# Substitutions in a nanobody designed against a cyanophage baseplate protein

The starting design was a 122-residue nanobody (VHH) for which modelling found no reliable placement on its target, a cyanophage baseplate Pam3 plug gp18 domain-containing protein. All structures and binding effects described here were computed, not measured.

Target sequence, possibly a single domain: MNVFNVVDYADQQFGTIINGRRVTIRLRYNGTNDRWSFDLSIDDLPVLTGRRIVTGVDLLKPFNFGLGAIFAVAVTPGAVPDRAALPAGTVLLFQASDEEVEAAAA

Starting nanobody: QVQLQESGGGLVQPGGSLRLSCAASGFTFSNSFMYWVRQAPEKGLEWVSTIGAGDGSTYYKDSVKGRFTVSRDNAKNTLYLQMNSLKPEDAAQYYCARFDFIDPYPFGGAYRGQGTQVTVSS

Backbone model:
């Protein structure tokens, strides 16, 4: 599992290693829409661009990249992933492995 | 019914220590990702720490890293937060909470307890 540390900048990028591959996530906030989106690269190859961050769904569906799942989870009922919530951690952005998702489903 | 009950809060001086506990029932604790959040007066909830289910990986907000330690005892269905070197800014109501991938919540923090108060004053 990886919990992403979102800083208080509207455009940021961070990387981690998942299943032996370099994964890069770029977060971008659009002030016109009050929305965050992310781009995903695997071994420097862009595989997703402009994916909106919303709670309640696996943000990688319907694709199978072998990275498990990425979720945005509200820490409180009704929290939304707005400009302040991701940097404050009131909505968490994290990656869970396939094994972790399957164990939680069991 | 998912139930979470926090305890172990109290009044301490700056630099002191407390150990919070979270008793869990109504779900398979060992399969759940658990986290601590806190709320100071007139502020929103702030994430503090997360512990994973599988390998037990731990994650911390930068301001508490090195001072706080999250742990779990799956045999007792209990989550812990050891808080050392407490500062006035750590004073808050502390809650434990559960991630649930099986029942995807737009209701995330609906599975948190009533909280336990931590007060830090000289």
């Amino acid at each position: 599992m990886n919990v992403f540390n979102v800083v208080d900048y509207a455009d940021q990028q961070f990387g981690t290693i998942i299943n032996g591959r370099r994964v890069t996530i770029r977060l971008r906030y659009n002030g016109t829409n009050d929305r965050w989106s992310f781009d995903l690269s695997i071994d420097d190859l862009p595989v997703l661009t402009g994916r909106r961050i919303v709670t309640g769904v696996d943000l990688l569906k319907p694709f199978n990249f072998g990275l498990g799942a990425i979720f945005a989870v509200a820490v409180t009922p009704g929290a939304v992933p707005d400009r302040a919530a991701l940097p404050a951690g009131t909505v968490l952005l994290f990656q869970a492995s396939d094994e972790e998702v399957e164990a939680a489903a069991a | 019914q998912v139930q979470l009950q926090e305890s172990g809060g109290g009044l301490v001086q700056p630099g002191g220590s407390l150990r919070l506990s979270c008793a869990a029932s109504g779900f398979t604790f060992s399969n759940s990702f658990m986290y601590w959040v806190r709320q100071a007066p007139e502020k929103g909830l702030e994430w503090v720490s997360t512990i994973g289910a599988g390998d037990g990986s731990t994650y911390y907000k930068d301001s508490v890293k090195g001072r706080f330690t999250v742990s779990r005892d799956n045999a007792k269905n209990t989550l812990y937060l050891q808080m050392n070197s407490l500062k006035p800014e750590d004073a808050a109501q502390y809650y434990c909470a559960r991630f649930d991938f099986i029942d995807p919540y737009p209701f995330g923090g609906a599975y948190r307890g009533q909280g336990t108060q931590v007060t830090v004053s000289s």

Residues are numbered sequentially along each chain, not by an antibody convention. Each round modified the incumbent, the best design so far, and was compared with it.

## Round 1: F33Y, I102Y

F33Y added a hydroxyl in CDR1, and I102Y put an aromatic ring in CDR3. Neither original residue had assignable contacts. Predicted affinity fell. The variant also lacked a reliable placement and was discarded.

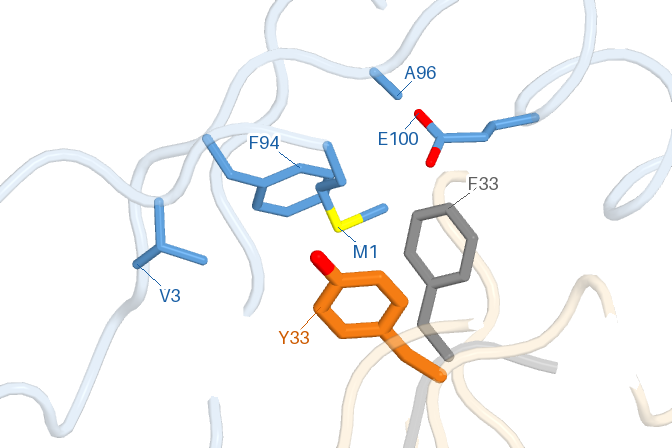
F33Y near target M1, V3, F94, A96 and E100, with the old side chain gray, the new one orange and target residues blue. These views use one predicted model apiece and draw its polar contacts as dashes; the text goes by what most predictions agree on, which may be fewer bonds.

## Round 2: F33Y, F99T

F33Y was paired with F99T, which put a small polar residue in CDR3. Neither phenylalanine had known partners. The modelled interaction got weaker, with no dependable structure to explain why, and the starting design stayed.

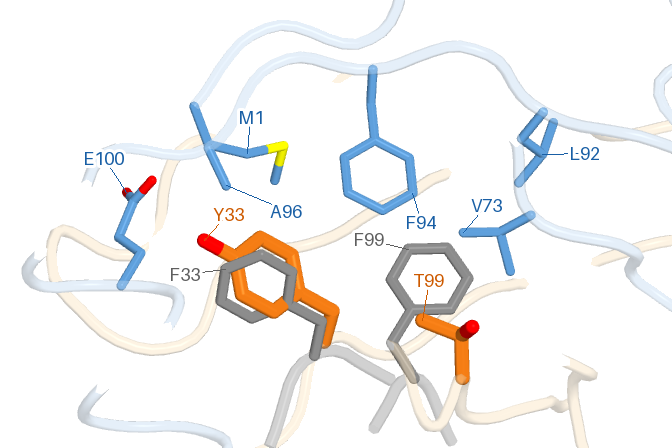
F33Y and F99T with target M1, V73, L92, F94, A96 and E100.

## Round 3: N31L, Y59W

N31L in CDR1 and Y59W in CDR2 added hydrophobic surface at positions without defined contacts. The variant was inferior by the score and was dropped. Its orientation on the target remained uncertain.

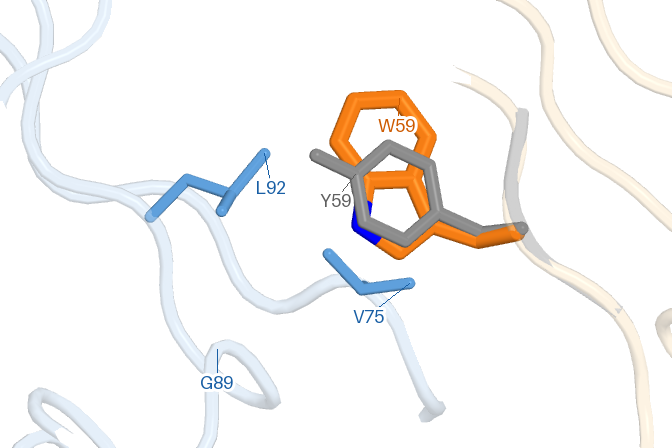
Y59W near target V75, G89 and L92, with the old binder overlaid on the new pose.

## Round 4: T50K, G108V

T50K introduced a positive charge in CDR2, and G108V restricted a flexible CDR3 position. Neither site had established partners. The pair was predicted to weaken binding and was not kept. Again, no trustworthy interface emerged.

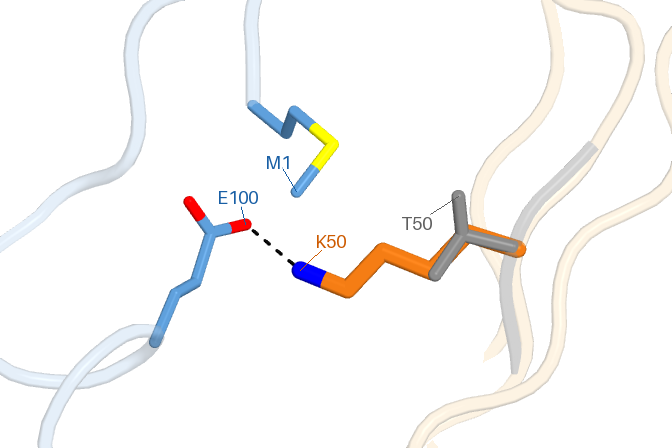
T50K near target M1 and E100, with the old binder overlaid on the new pose.

## Round 5: F101D, P106E

F101D and P106E put acids in place of two nonpolar CDR3 residues whose contacts were undefined. Predicted affinity decreased, leaving the incumbent unchanged. Lost hydrophobic surface may have mattered, but the complex was too uncertain to tell.

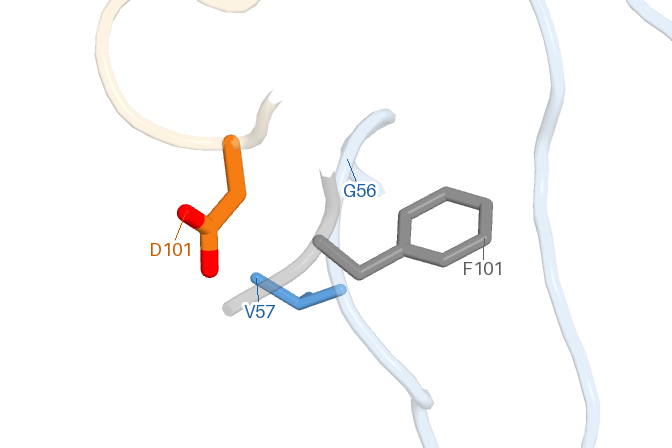
F101D near target G56 and V57, with the old binder overlaid on the new pose.

## Round 6: Y35W, F99D

Y35W enlarged a CDR1 aromatic, while F99D replaced a CDR3 ring with an acid. Neither old residue could be reliably located against the target. Predicted affinity rose, and the variant became the incumbent.

The nanobody now had a defined placement. W35 lay against target L92 and F94, and D99 grazed target F94 and A104. The broad indole plausibly suited these hydrophobic strand residues, although its contribution was not separated from that of F99D.

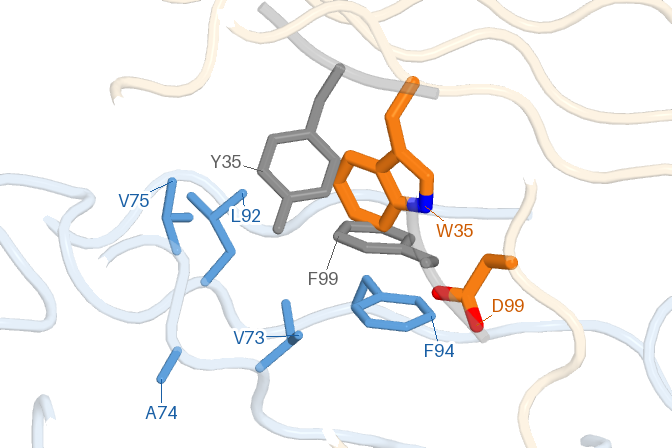
Y35W and F99D with target V73, A74, V75, L92 and F94.

## Round 7: I51M, P104L

I51M changed a CDR2 residue in slight contact with target M1, and P104L replaced a CDR3 proline resting on target G56. The modelled interaction got much weaker, and the variant was rejected. Its placement became uncertain, perhaps because the rigid proline had shaped CDR3 to fit the target loop.

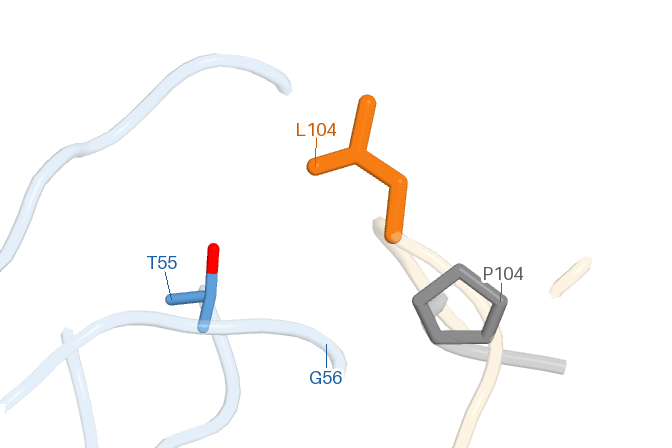
P104L with target T55 and G56.

## Round 8: I51M, D103S

I51M, beside target M1, was next combined with D103S, which removed a CDR3 charge that had no persistent partner. Predicted affinity increased, and both substitutions were carried forward.

M51 still only brushed target M1, and S103 made no lasting contact, so the contacts did not explain the gain. The tolerance of M51 here pointed to P104L as the likelier problem in round 7.

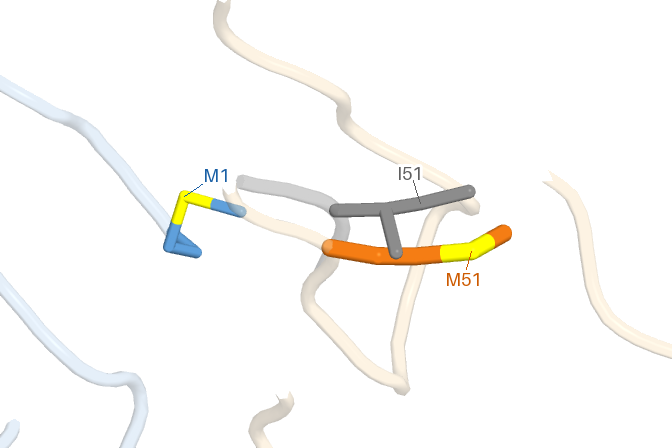
I51M with target M1.

## Round 9: D100N, I102R

In CDR3, D100N neutralized a residue that grazed target A104, and I102R added a charge where isoleucine had no stable contact. The variant was far inferior by the score and was set aside. It could no longer be placed reliably, a loss that the sparse original contacts did not explain.

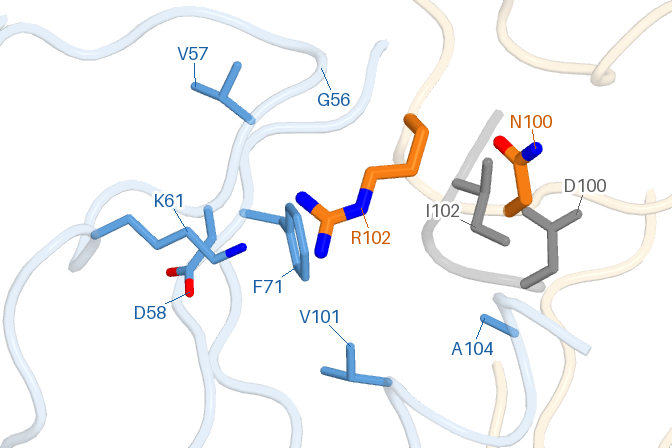
D100N and I102R with target G56, V57, D58, K61, F71, V101 and A104.

## Round 10: F33G, D100N

F33G removed a ring nestled against target M1, F94, A96 and E100, while D100N again changed the residue near target A104. Predicted affinity fell, and the incumbent stood.

G33 had no lasting partner, and N100 still grazed target A104. Binder K61 and D62 gained hydrogen bonds to the target's A88 backbone and N5, respectively, and binder I102 met target F71. However, binder N31 and T50 lost their packing against target A103 and V3, and binder Y59 lost its hydrogen bond to target N2. The losses apparently outweighed the gains.

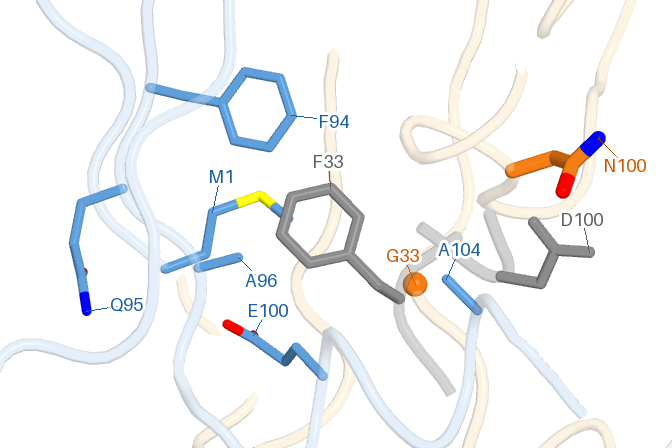
F33G and D100N with target M1, F94, Q95, A96, E100 and A104.

## Round 11: F33G, W35Y

F33G was combined with W35Y, reducing two CDR1 side chains that shared target F94. The incumbent's W35 also covered target V73 and L92. Predicted affinity decreased sharply, and neither change was kept. No dependable placement remained, probably because too little aromatic surface was left over this patch.

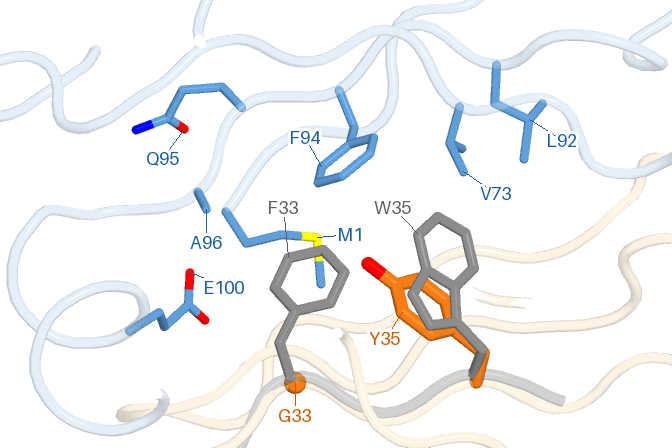
F33G and W35Y overlaid on the earlier pose, near target M1, V73, L92, F94, A96 and E100.

## Round 12: N31V, G54K, R98M

N31V, G54K and R98M altered all three CDRs. N31 had rested against target A103, G54 had skimmed target E100, and R98 had hydrogen-bonded to the backbone of target A104. Together they were predicted to weaken binding greatly and were discarded.

The interface became undefined. Methionine cannot donate arginine's hydrogen bond, which offered one possible cause among the three changes.

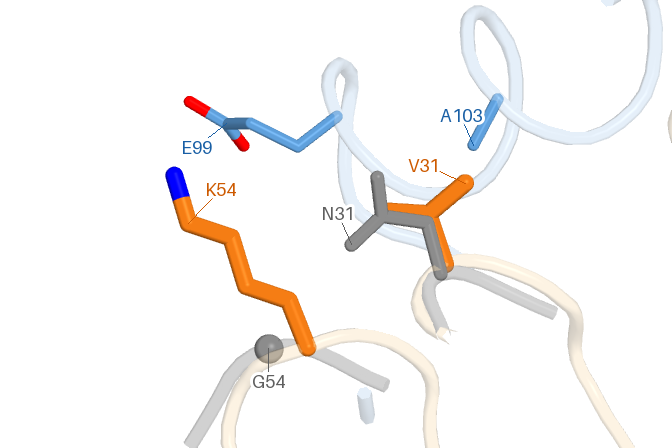
N31V and G54K overlaid on the earlier pose, near target E99 and A103.

## Round 13: N31D, W35Y

N31D placed an acid at the contact with target A103, and W35Y shrank the ring covering target V73, L92 and F94. The modelled interaction got far weaker, and the incumbent remained. As in round 11, the placement was lost, suggesting that tyrosine was a poor substitute here, though N31D may have contributed.

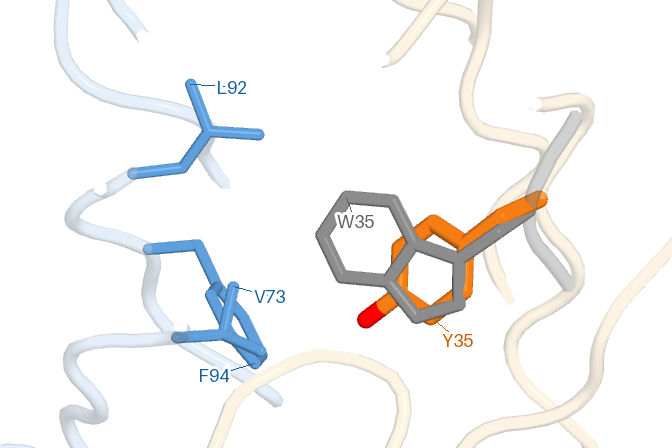
W35Y overlaid on the earlier pose, near target V73, L92 and F94.

## Round 14: N31Y, W35M

N31Y enlarged the residue against target A103, while W35M exchanged the indole over target V73, L92 and F94 for a flexible chain. Predicted affinity fell steeply, and the variant, which had no settled orientation, was dropped. Hydrophobicity alone may have been insufficient at position 35, although N31Y confounded that reading.

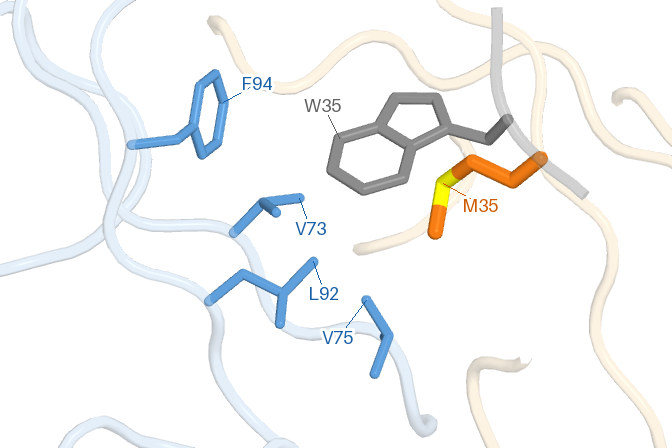
W35M with target V73, V75, L92 and F94.

## Round 15: G54Y, F107W

G54Y added a CDR2 ring near target E100, and F107W enlarged a CDR3 residue lying on target V73 and V75. By the score, the result was markedly inferior, and it was not retained. Crowding at either site could have explained why it lacked a reliable interface.

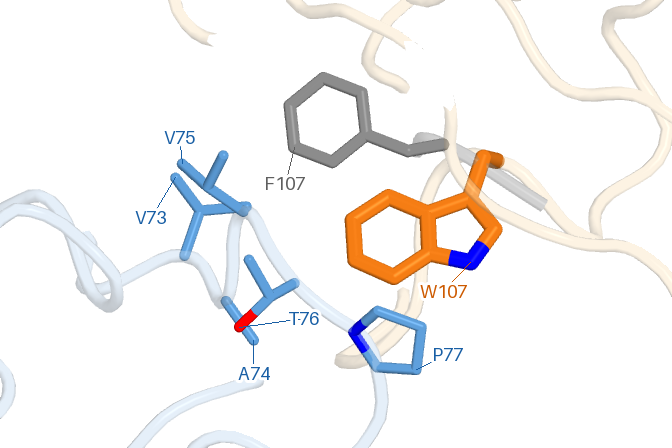
F107W with target V73, A74, V75, T76 and P77.

## Round 16: A53V, Y105I

A53V enlarged a CDR2 residue whose backbone hydrogen-bonded to target E100. Y105I replaced a CDR3 tyrosine that lay along target A74, V75 and P77 and hydrogen-bonded to the V75 backbone. A large decrease in predicted affinity followed, and both were rejected. The complex became uncertain, possibly through lost tyrosine contacts or crowding by the branched valine.

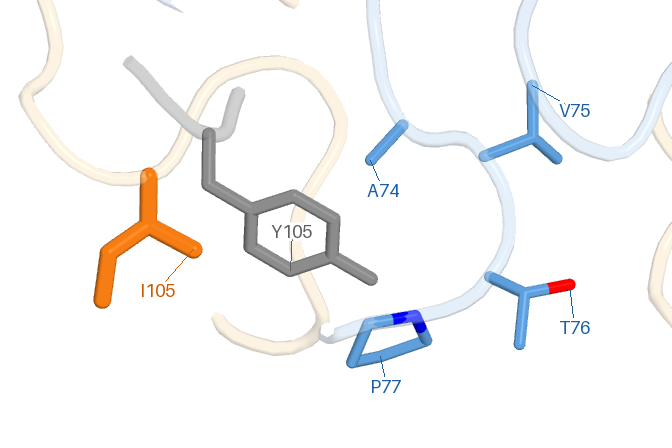
Y105I with target A74, V75, T76 and P77.

## Round 17: F33G, I102R, P106L

F33G removed the ring against target M1, F94, A96 and E100. In CDR3, I102R changed a residue without a steady partner, and P106L replaced a proline resting on target V73. The modelled interaction got stronger, and all three entered the incumbent.

G33 lightly touched target M1 and E100, and R102 grazed target A105. Binder L106 and P104 both formed backbone-to-backbone hydrogen bonds with target A74. P104 also gained packing against target T55, and binder R98 bonded to the backbone of target A103. Binder N31 and W35 lost their packing against target A103 and V73, respectively, and binder Y105 lost its hydrogen bond to target V75.

Unlike proline, leucine has a backbone NH, which may have let CDR3 pair with the target strand. F33G and I102R had each appeared only in unfavorable combinations before, making P106L a plausible driver, but it was never tested alone.

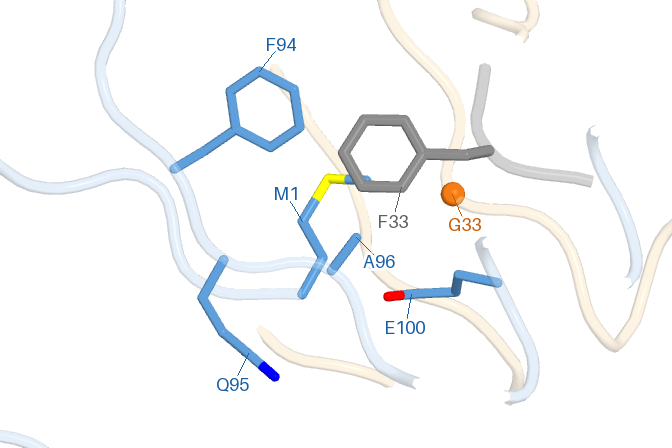
F33G with target M1, F94, Q95, A96 and E100.

## Round 18: G33H, S103Y

G33H and S103Y put rings in place of two small residues. G33 had skimmed target M1 and E100, and S103 by now brushed target G56 and V73. Predicted affinity fell substantially, so the incumbent was kept. The variant had no dependable placement, perhaps because the rearranged interface left little room at one or both sites.

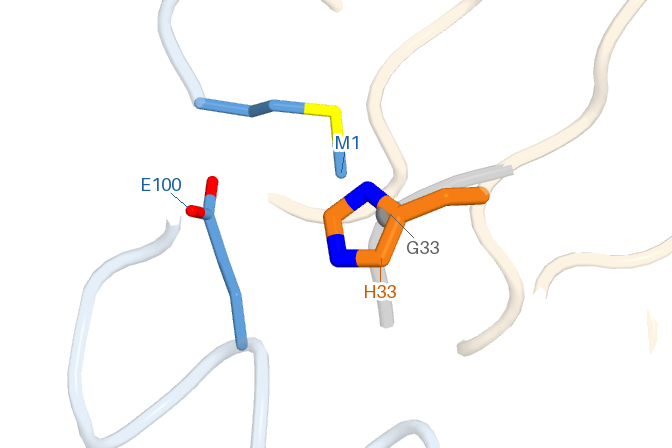
G33H with target M1 and E100.

## Round 19: S57N, A110D

S57N lengthened a CDR2 residue in marginal contact with target M1, and A110D added an acid at a CDR3 position without a lasting partner. The pair was predicted to strengthen binding and was adopted. N57 lightly touched target M1 and N2, while D110 made no steady contact. These small differences did not clearly explain the gain.

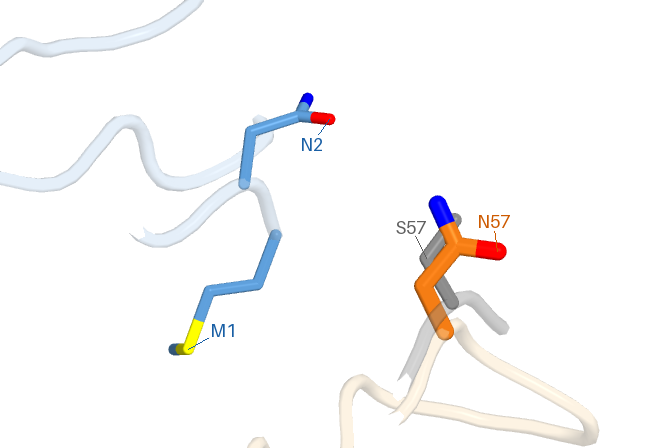
S57N with target M1 and N2.

## The final design

The round 19 variant was the best overall, far superior to the start by the score and with a confidently modelled interface. It carried F33G, Y35W, I51M, S57N, F99D, I102R, D103S, P106L and A110D.

Final sequence: QVQLQESGGGLVQPGGSLRLSCAASGFTFSNSGMWWVRQAPEKGLEWVSTMGAGDGNTYYKDSVKGRFTVSRDNAKNTLYLQMNSLKPEDAAQYYCARDDFRSPYLFGGDYRGQGTQVTVSS

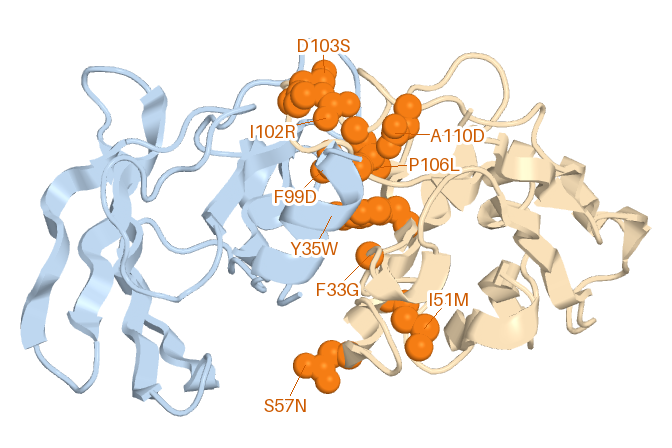
The final complex, with the target pale blue, the binder pale orange and side chains that differ from the start as orange spheres.

## What the target wants from a binder

The predictions favored large aromatic side chains over the target's hydrophobic strands. Binder W35 covered target M1, L92 and F94, while binder F101 bridged target F71, F94 and A96 and the helical residues E100, V101 and A104. The nanobody framework extended this surface: W47 met target V3, V75 and L92, and L45 rested on target V75 while its backbone bonded to target T76.

They also favored a CDR3 able to pair its backbone with target A74. Proline at binder position 104 and leucine at 106 made these bonds while contacting target T55 and V73, respectively, and the ring of Y105 between them lay against target A74 and P77.

Around this core, the models favored small residues and hydrogen-bonding groups. Binder T50 fitted against target V3, and the backbone of binder A53 bonded to target E100. Binder Y59 bonded to the target's M1 backbone and N2, and binder R98 to the backbone of target A103.

The predictions disfavored variants that shrank binder W35, replaced R98, F101, P104 or Y105, or added bulk at G54, at F107, or at G33 and S103 together. Because substitutions were always made in groups, each preference remained an inference and could depend on context, as the mixed results with F33G suggested.